Q: What surface does the binder cover on this target, a DUF559 domain-containing protein from Alphaproteobacteria? These are the sequences.

Target: MSLRDKLTDAERILWSRLKGRQLGGWQFRTQHPISPYIVDFAVVKLKLAIELDGATHSTAEERANDERRRTSLEGHGWSVLRFWNAEVYNNLEGVLASIEARLPPRA

Starting minibinder, 80 residues: QQEQEVMLEDIEDDIEEVKMYLLEGMQRREKLREQLAAGGGADAEEIEAAIREVEEFIRATLAKFLEYMEERERLQQAQQ

Predicted starting complex, target first:
């Protein structure tokens, strides 16, 4: 089974615009490990992670898990951008603009 | 040719990063195994669950490492 077959619909849509260095010339990776987590997308050279979420995390336990994840990723030096799946479906250009704003110009 | 040199630099950085995380996962697994062997007591179920989680991470990370190694090989051959 290829890696492509494991992506959600929102991830596939976003990846179609990130792959091949299409956004700012930067290399994006899918399902990239950052111990102990696997992030949806990463620009490893910039330590920028991108996460897509399908649901609001409203319980105290869910929020605590989110905080542990963020603290761990930041502890390895990573910055994290999070978007709802609905934003990818309904405002893909806005998602891409937000990501592109975090990409320095390639010299 | 310049684009392939940038791609090679990027994949080398990616390989090193993933290798570091793989080593971290393996070290964590060893610590957890030692804790369990020393008698996990009331915590044994939690330790076993943590071992399963880190093993899943290690497996996924190794798969990504091999994927990046294959990409590096393809880029090196294309440069020839």
């Amino acid at each position: 089974m290829s890696l492509r077959d494991k992506l959600t619909d929102a991830e596939r849509i976003l990846w179609s615009r990130l792959k091949g260095r299409q956004l700012g010339g930067w290399q994006f990776r899918t399902q990239h490990p950052i111990s102990p987590y696997i992030v949806d997308f990463a620009v490893v050279k910039l330590k920028l992670a991108i996460e897509l979420d399908g649901a609001t995390h409203s319980t105290a336990e869910e929020r605590a898990n989110d905080e542990r994840r963020r603290t761990s990723l930041e502890g390895h030096g990573w910055s994290v951008l999070r978007f709802w799946n609905a934003e990818v479906y309904n405002n893909l250009e806005g998602v891409l603009a937000s990501i592109e704003a975090r990409l320095p110009p390639r010299a | 040719q310049q684009e392939q040199e940038v791609m090679l630099e990027d994949i080398e950085d990616d390989i090193e990063e993933v290798k570091m995380y793989l080593l971290e996962g393996m070290q964590r697994r060893e610590k957890l195994r030692e804790q369990l062997a020393a008698g996990g007591g009331a915590d044994a179920e939690e330790i076993e669950a943590a071992i399963r989680e880190v093993e899943e991470f290690i497996r996924a990370t190794l798969a990504k490492f091999l994927e990046y190694m294959e990409e590096r090989e393809r880029l090196q051959q294309a440069q020839q």

A: Two binder helices lie across the target's stretch of loop and strand from Arg29 to Ile38, which includes His32 and Pro33. The first helix also reaches the target's Arg21, Val44, Lys45 and His76, so the surface mixes positive charges with nonpolar patches. Every structure and every verdict on binding here comes from computation, not measurement.

Q: Each candidate mutates the best design so far. What happens with glutamate 71 to glycine, in the binder's second helix?

A: It is predicted to diminish binding. Glu71 forms a salt bridge with the target's Arg29, whereas glycine makes no lasting contact. Losing that charge pair is a likely cause, and glycine may also loosen the helix.

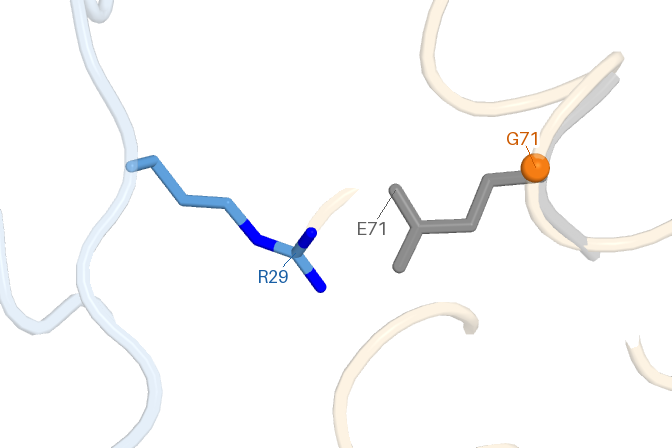
Glutamate 71 to glycine, with the old side chain in gray, the new residue in orange and the target's Arg29 in blue. Here and below, any dashes link polar atoms that lie close in one sampled model; the discussion ignores those that don't recur across predictions.

Q: What about glutamate 24 to isoleucine, in the first helix?

A: That candidate comes out behind in the prediction. Glu24 hydrogen-bonds to the target's His76. Isoleucine's side chain cannot do so, and it only grazes the target's Ser35, apparently a poor exchange.

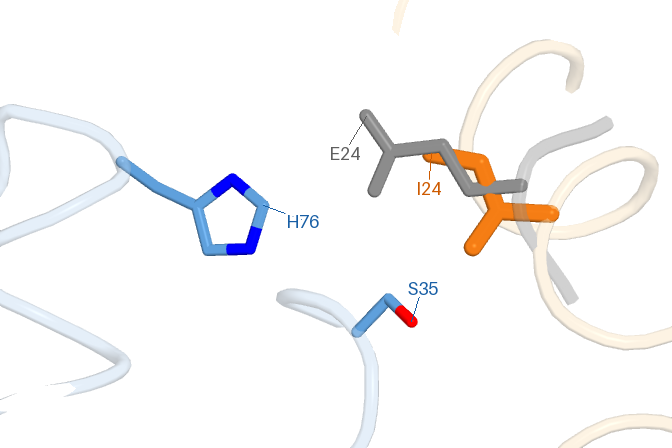
Glutamate 24 to isoleucine, beside the target's Ser35 and His76.

Q: And valine 18 to leucine with tyrosine 68 to glutamate, one in each helix?

A: The predicted effect is strongly negative. Leucine rests on the target's Pro33 as valine does. Tyr68 lies against the target's Arg29 and His32 and hydrogen-bonds to the histidine, while glutamate offers only a salt bridge to Arg29. Packing against the target's Val44 and His76 also suffers. The missing ring is a plausible cause, but the mutations are not separated.

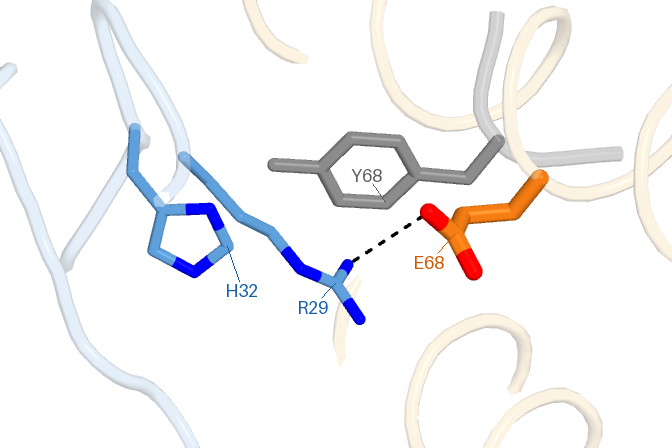
Tyrosine 68 to glutamate, with the target's Arg29 and His32.

Q: How does isoleucine 11 to methionine with glutamate 67 to methionine fare?

A: It is expected to hurt. Met11 settles against the target's Arg29, which isoleucine only brushes, and position 67 loses a faint contact with the target's Leu3. These contacts do not explain the setback.

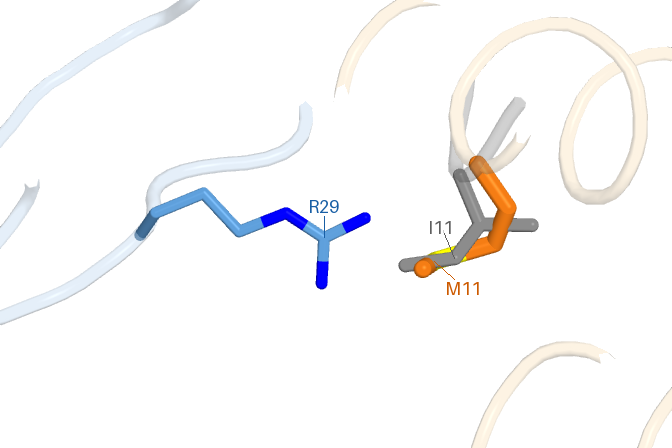
Isoleucine 11 to methionine, near the target's Arg29.

Q: Near the binder's amino terminus, what of glutamate 3 to methionine plus methionine 7 to glutamine?

A: Predicted binding is essentially unchanged, so the starting design stays. Met3 gains a glancing contact with the target's Arg21, and position 7 skims that arginine with either side chain. Both positions seem peripheral.

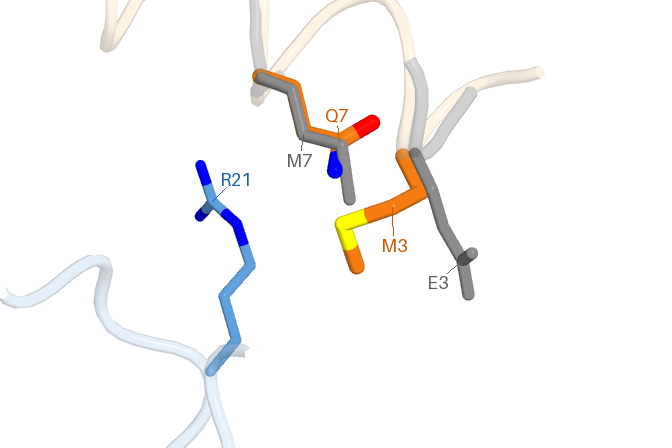
Methionine 7 to glutamine and glutamate 3 to methionine, with the target's Arg21.

Q: What about tyrosine 21 to valine together with glutamate 24 to tyrosine?

A: This pair is expected to reduce affinity. The binder's Tyr21 covers the target's Pro33, Ile34, Ser35 and His76 and hydrogen-bonds to its Trp78, while valine hardly reaches Pro33. Tyr24 trades the His76 hydrogen bond for packing on Ser35, and the binder's Val18 and Phe57 lose some packing too. Either mutation could be responsible.

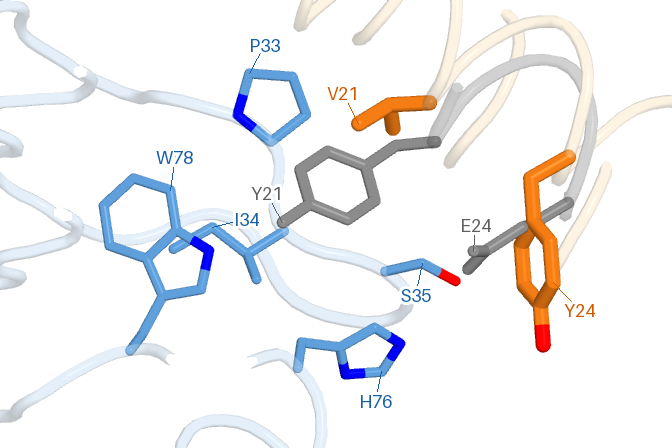
Tyrosine 21 to valine and glutamate 24 to tyrosine, with the target's Pro33, Ser35, His76 and Trp78.

Q: And aspartate 14 to tyrosine with glutamate 24 to alanine?

A: The candidate comes out about level in the prediction and is not kept. Tyr14 gives up the salt bridge to the target's Arg29, stays against its Val44 and hydrogen-bonds to its Lys45 backbone. Ala24 loses hold of the target's His76. The binder shifts, and gains may offset losses.

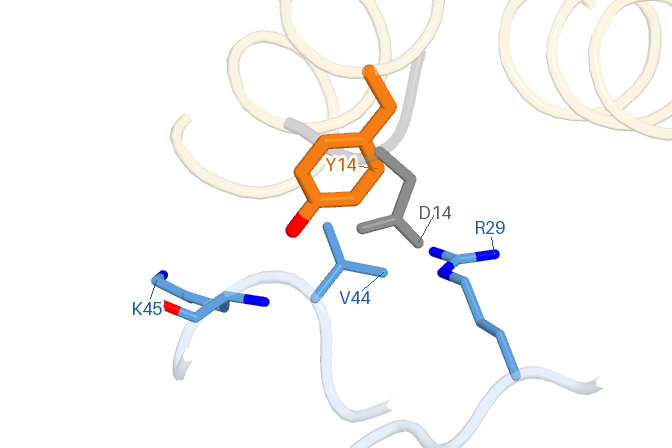
Aspartate 14 to tyrosine, among the target's Arg29, Val44 and Lys45.

Q: What follows from glutamate 24 to aspartate and glutamate 71 to proline?

A: They are predicted to diminish binding sharply. The binder cannot be placed reliably, so the fate of its links to the target's His76 and Arg29 is unknown. Proline may disrupt the second helix, though that is an inference from general chemistry.

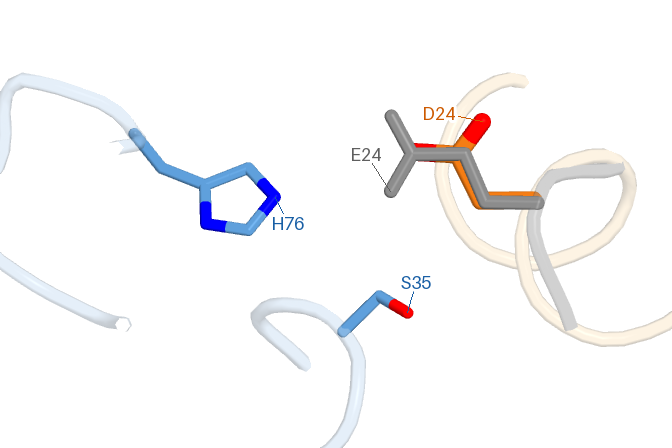
Glutamate 24 to aspartate, with the target's Ser35 and His76.

Q: Does valine 6 to methionine change anything?

A: The predicted effect is neutral, and valine stays. Valine lightly touches the target's Arg21 and Arg106, while the longer methionine lies against Arg106. That contact alone seems to add little.

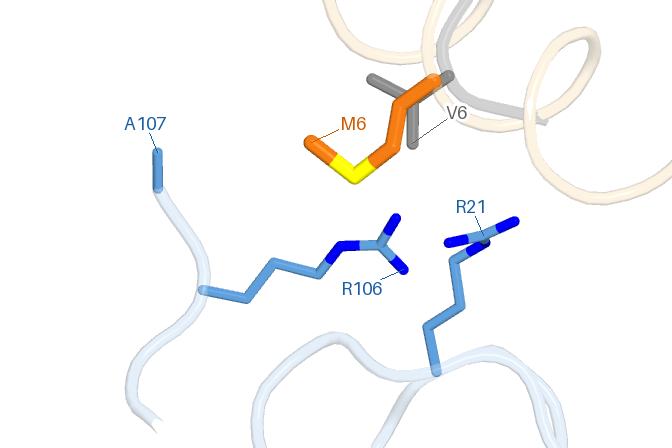
Valine 6 to methionine, near the target's Arg21 and Arg106.

Q: How about glutamate 24 to glutamine with phenylalanine 57 to methionine?

A: That falls far behind in the prediction. From the second helix, Phe57 spans the target's Pro33 through Ile38, and methionine keeps all of this except Ile34. Gln24 loses the bond to the target's His76, and the binder's Tyr21 loses its bond to the target's Trp78. A flexible chain may replace a flat ring poorly, but its share of the loss is unclear.

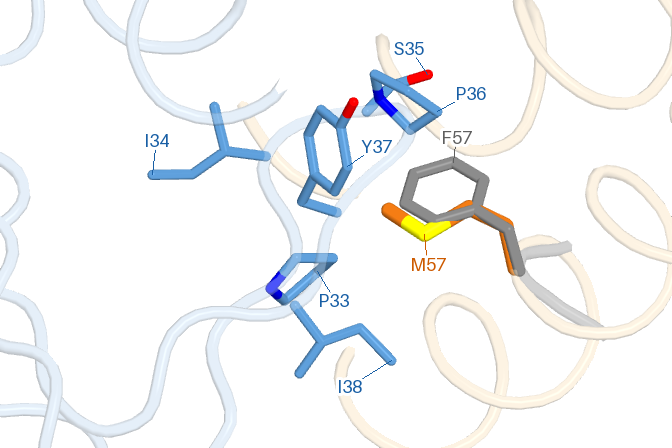
Phenylalanine 57 to methionine, over the target's Pro33 through Ile38.

Q: What about tyrosine 21 to alanine with alanine 60 to aspartate?

A: The pair is predicted to boost binding and becomes the best design so far. Ala21 keeps only the packing on the target's Pro33, and position 60 just brushes the target's Ile38 before and after. The contacts do not explain the gain, though the tyrosine's broad coverage is evidently dispensable here.

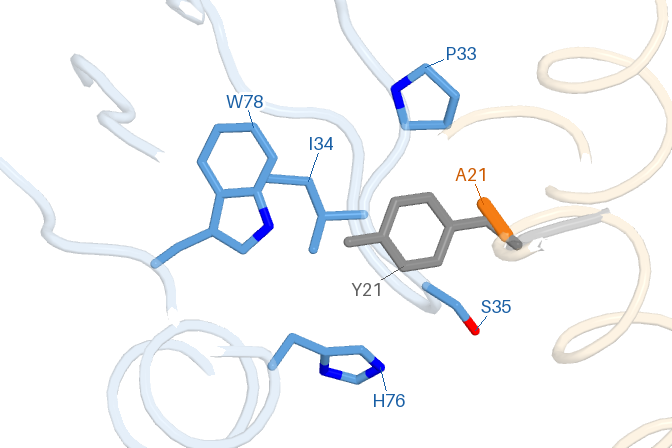
Tyrosine 21 to alanine, with the target's Pro33, Ile34, Ser35, His76 and Trp78.

Q: From that design, what do glutamate 17 to tyrosine and glutamate 24 to asparagine do?

A: They are expected to hurt. Tyr17 keeps contact with the target's Val44 and adds its His32 and Trp78, but forfeits a salt bridge to its Lys47. Asn24 lets go of the target's Ser35 and His76, and the binder's Ala21 comes off the target's Pro33. Those losses may outweigh the new ring's packing.

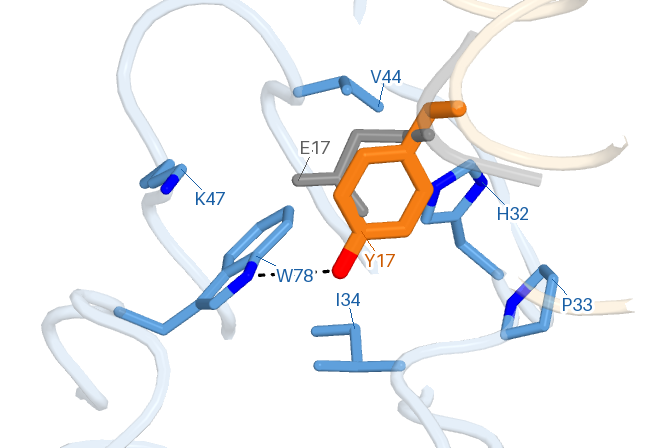
Glutamate 17 to tyrosine, with the target's His32, Val44, Lys47 and Trp78.

Q: And methionine 7 to phenylalanine with phenylalanine 57 to valine?

A: The predicted effect is negative. Position 7 rests on the target's Arg21 either way. Val57 keeps the target's Ile38 but loses its Pro33, Ser35, Pro36 and Tyr37, suggesting that valine is too small for this patch.

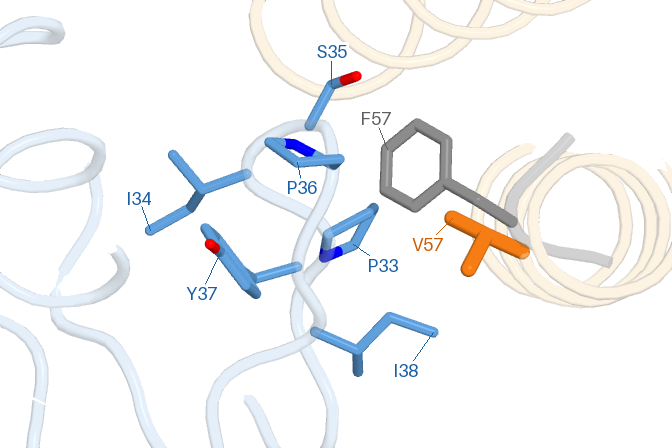
Phenylalanine 57 to valine, beside the target's Pro33 through Ile38.

Q: What happens with valine 6 to glutamate and tyrosine 68 to glutamate?

A: The candidate is expected to reduce affinity. Glu6 only skims the target's Arg21, while Glu68 loses the target's His32 and scarcely meets its Arg29. The binder's Lys64 also leaves the target's Pro33. Both candidates carrying Glu68 fall behind, which points to the tyrosine's value without isolating it.

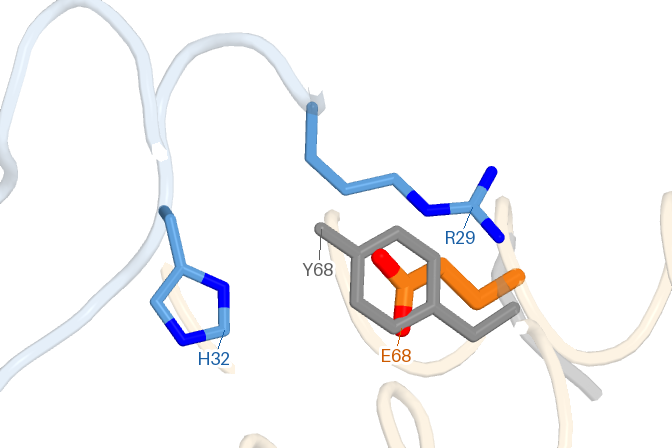
Tyrosine 68 to glutamate, near the target's Arg29 and His32.

Q: What of glutamate 17 to lysine with phenylalanine 57 to isoleucine?

A: It comes out far behind in the prediction, with no trustworthy placement from which to read contacts. Lysine puts a positive charge where glutamate pairs with the target's Lys47, and isoleucine removes the ring covering the target's Pro33 patch. Either could contribute.

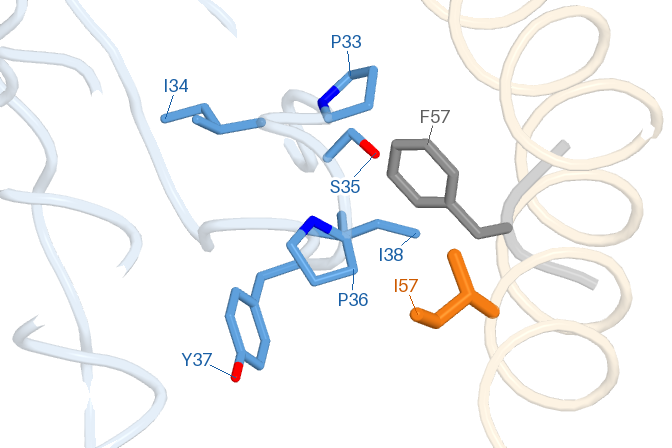
Phenylalanine 57 to isoleucine, with the target's Pro33 through Ile38.

Q: How does valine 6 to methionine fare alongside aspartate 14 to serine?

A: It is expected to enhance affinity, and both mutations are carried forward. Met6 again lies against the target's Arg106. Ser14 hydrogen-bonds to the target's Arg29, replacing aspartate's salt bridge and its packing on Arg29 and Val44. The binder's Asp10 also gains contact with the target's Gln27. Since Met6 alone is neutral, serine may matter more, though that comparison comes from an earlier design.

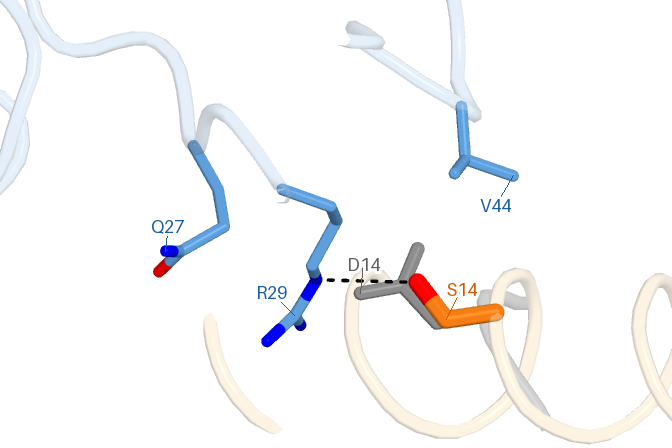
Aspartate 14 to serine, with the target's Gln27, Arg29 and Val44.

Q: And lysine 64 to arginine with tyrosine 68 to leucine, both in the second helix?

A: They are predicted to diminish binding greatly. Arg64 keeps lysine's contacts with the target's Thr30 backbone and Gln31, adds Leu3 and another bond to Thr30, and leaves Pro33. Leu68 has no stable contact, the binder shifts, and its links to the target's Arg106 break. Losing Tyr68 is again a suspect, though arginine may share the blame.

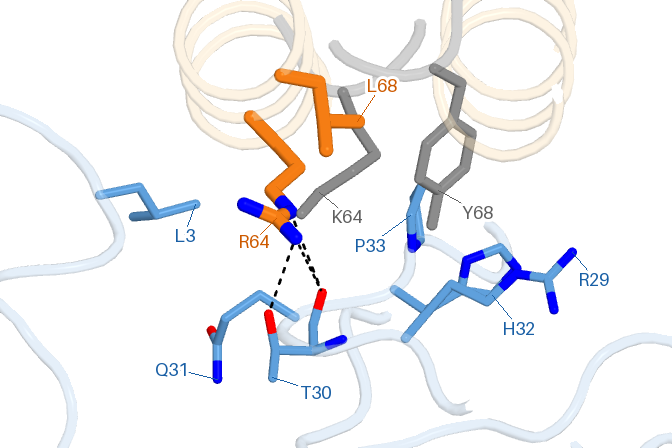
Lysine 64 to arginine and tyrosine 68 to leucine, with the target's Leu3 and Arg29 through Pro33.

Q: What about glutamate 17 to serine?

A: This is expected to help, and it is kept. Glu17 lies against the target's Val44 and pairs with its Lys47, whereas serine hydrogen-bonds to the target's His32. The gain belongs to this mutation alone, perhaps because a short polar side chain fits more easily beside the histidine.

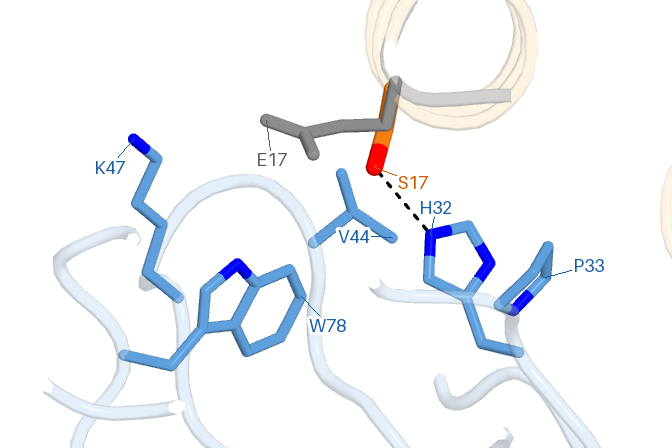
Glutamate 17 to serine, with the target's His32, Val44 and Lys47.

Q: Which design is best overall?

A: The one just described, which comes out far ahead of the start in the prediction. It combines valine 6 to methionine, aspartate 14 to serine, glutamate 17 to serine, tyrosine 21 to alanine and alanine 60 to aspartate.

Its sequence: QQEQEMMLEDIEDSIESVKMALLEGMQRREKLREQLAAGGGADAEEIEAAIREVEEFIRDTLAKFLEYMEERERLQQAQQ

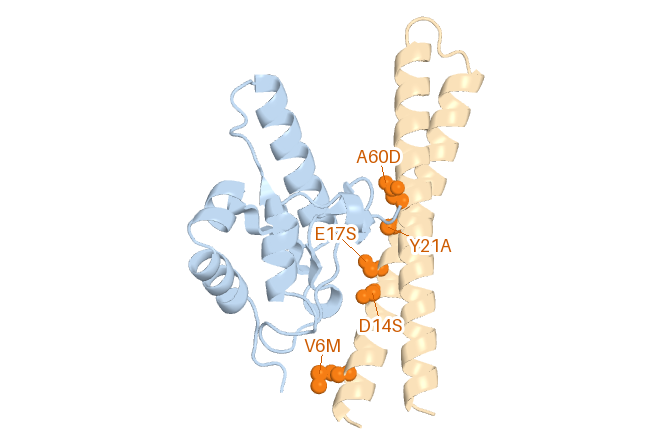
The whole final complex, with the target in pale blue, the binder in pale orange and the side chains that differ from the start as orange spheres.

Q: So what does this target want from a binder?

A: On the second helix, the predictions favor aromatic rings: Phe57 over the target's Pro33 to Ile38 patch, and Tyr68 against its Arg29 and His32. Every candidate replacing either falls behind, although each also carries another mutation. The binder's Val18, Ala21, Thr61 and Lys64 complete the packing around that proline.

On the first helix, they favor small side chains: serines at 14 and 17, hydrogen-bonding to the target's Arg29 and His32, and alanine at 21. Only Ser17 is supported by a lone mutation.

Around this core, they favor acidic residues. In the final model, the binder's Glu9 and Asp13 pair with the target's Lys45, Asp10 with its Arg21 and Arg106, Glu67 with its Arg4 and Glu71 with its Arg29, while Glu24 hydrogen-bonds to its His76.

The predictions argue against removing the two rings, giving up Glu24, or putting glycine or proline at 71. They also caution against adding bulk just to gain contacts, since a smaller side chain that touches less of this target can come out ahead.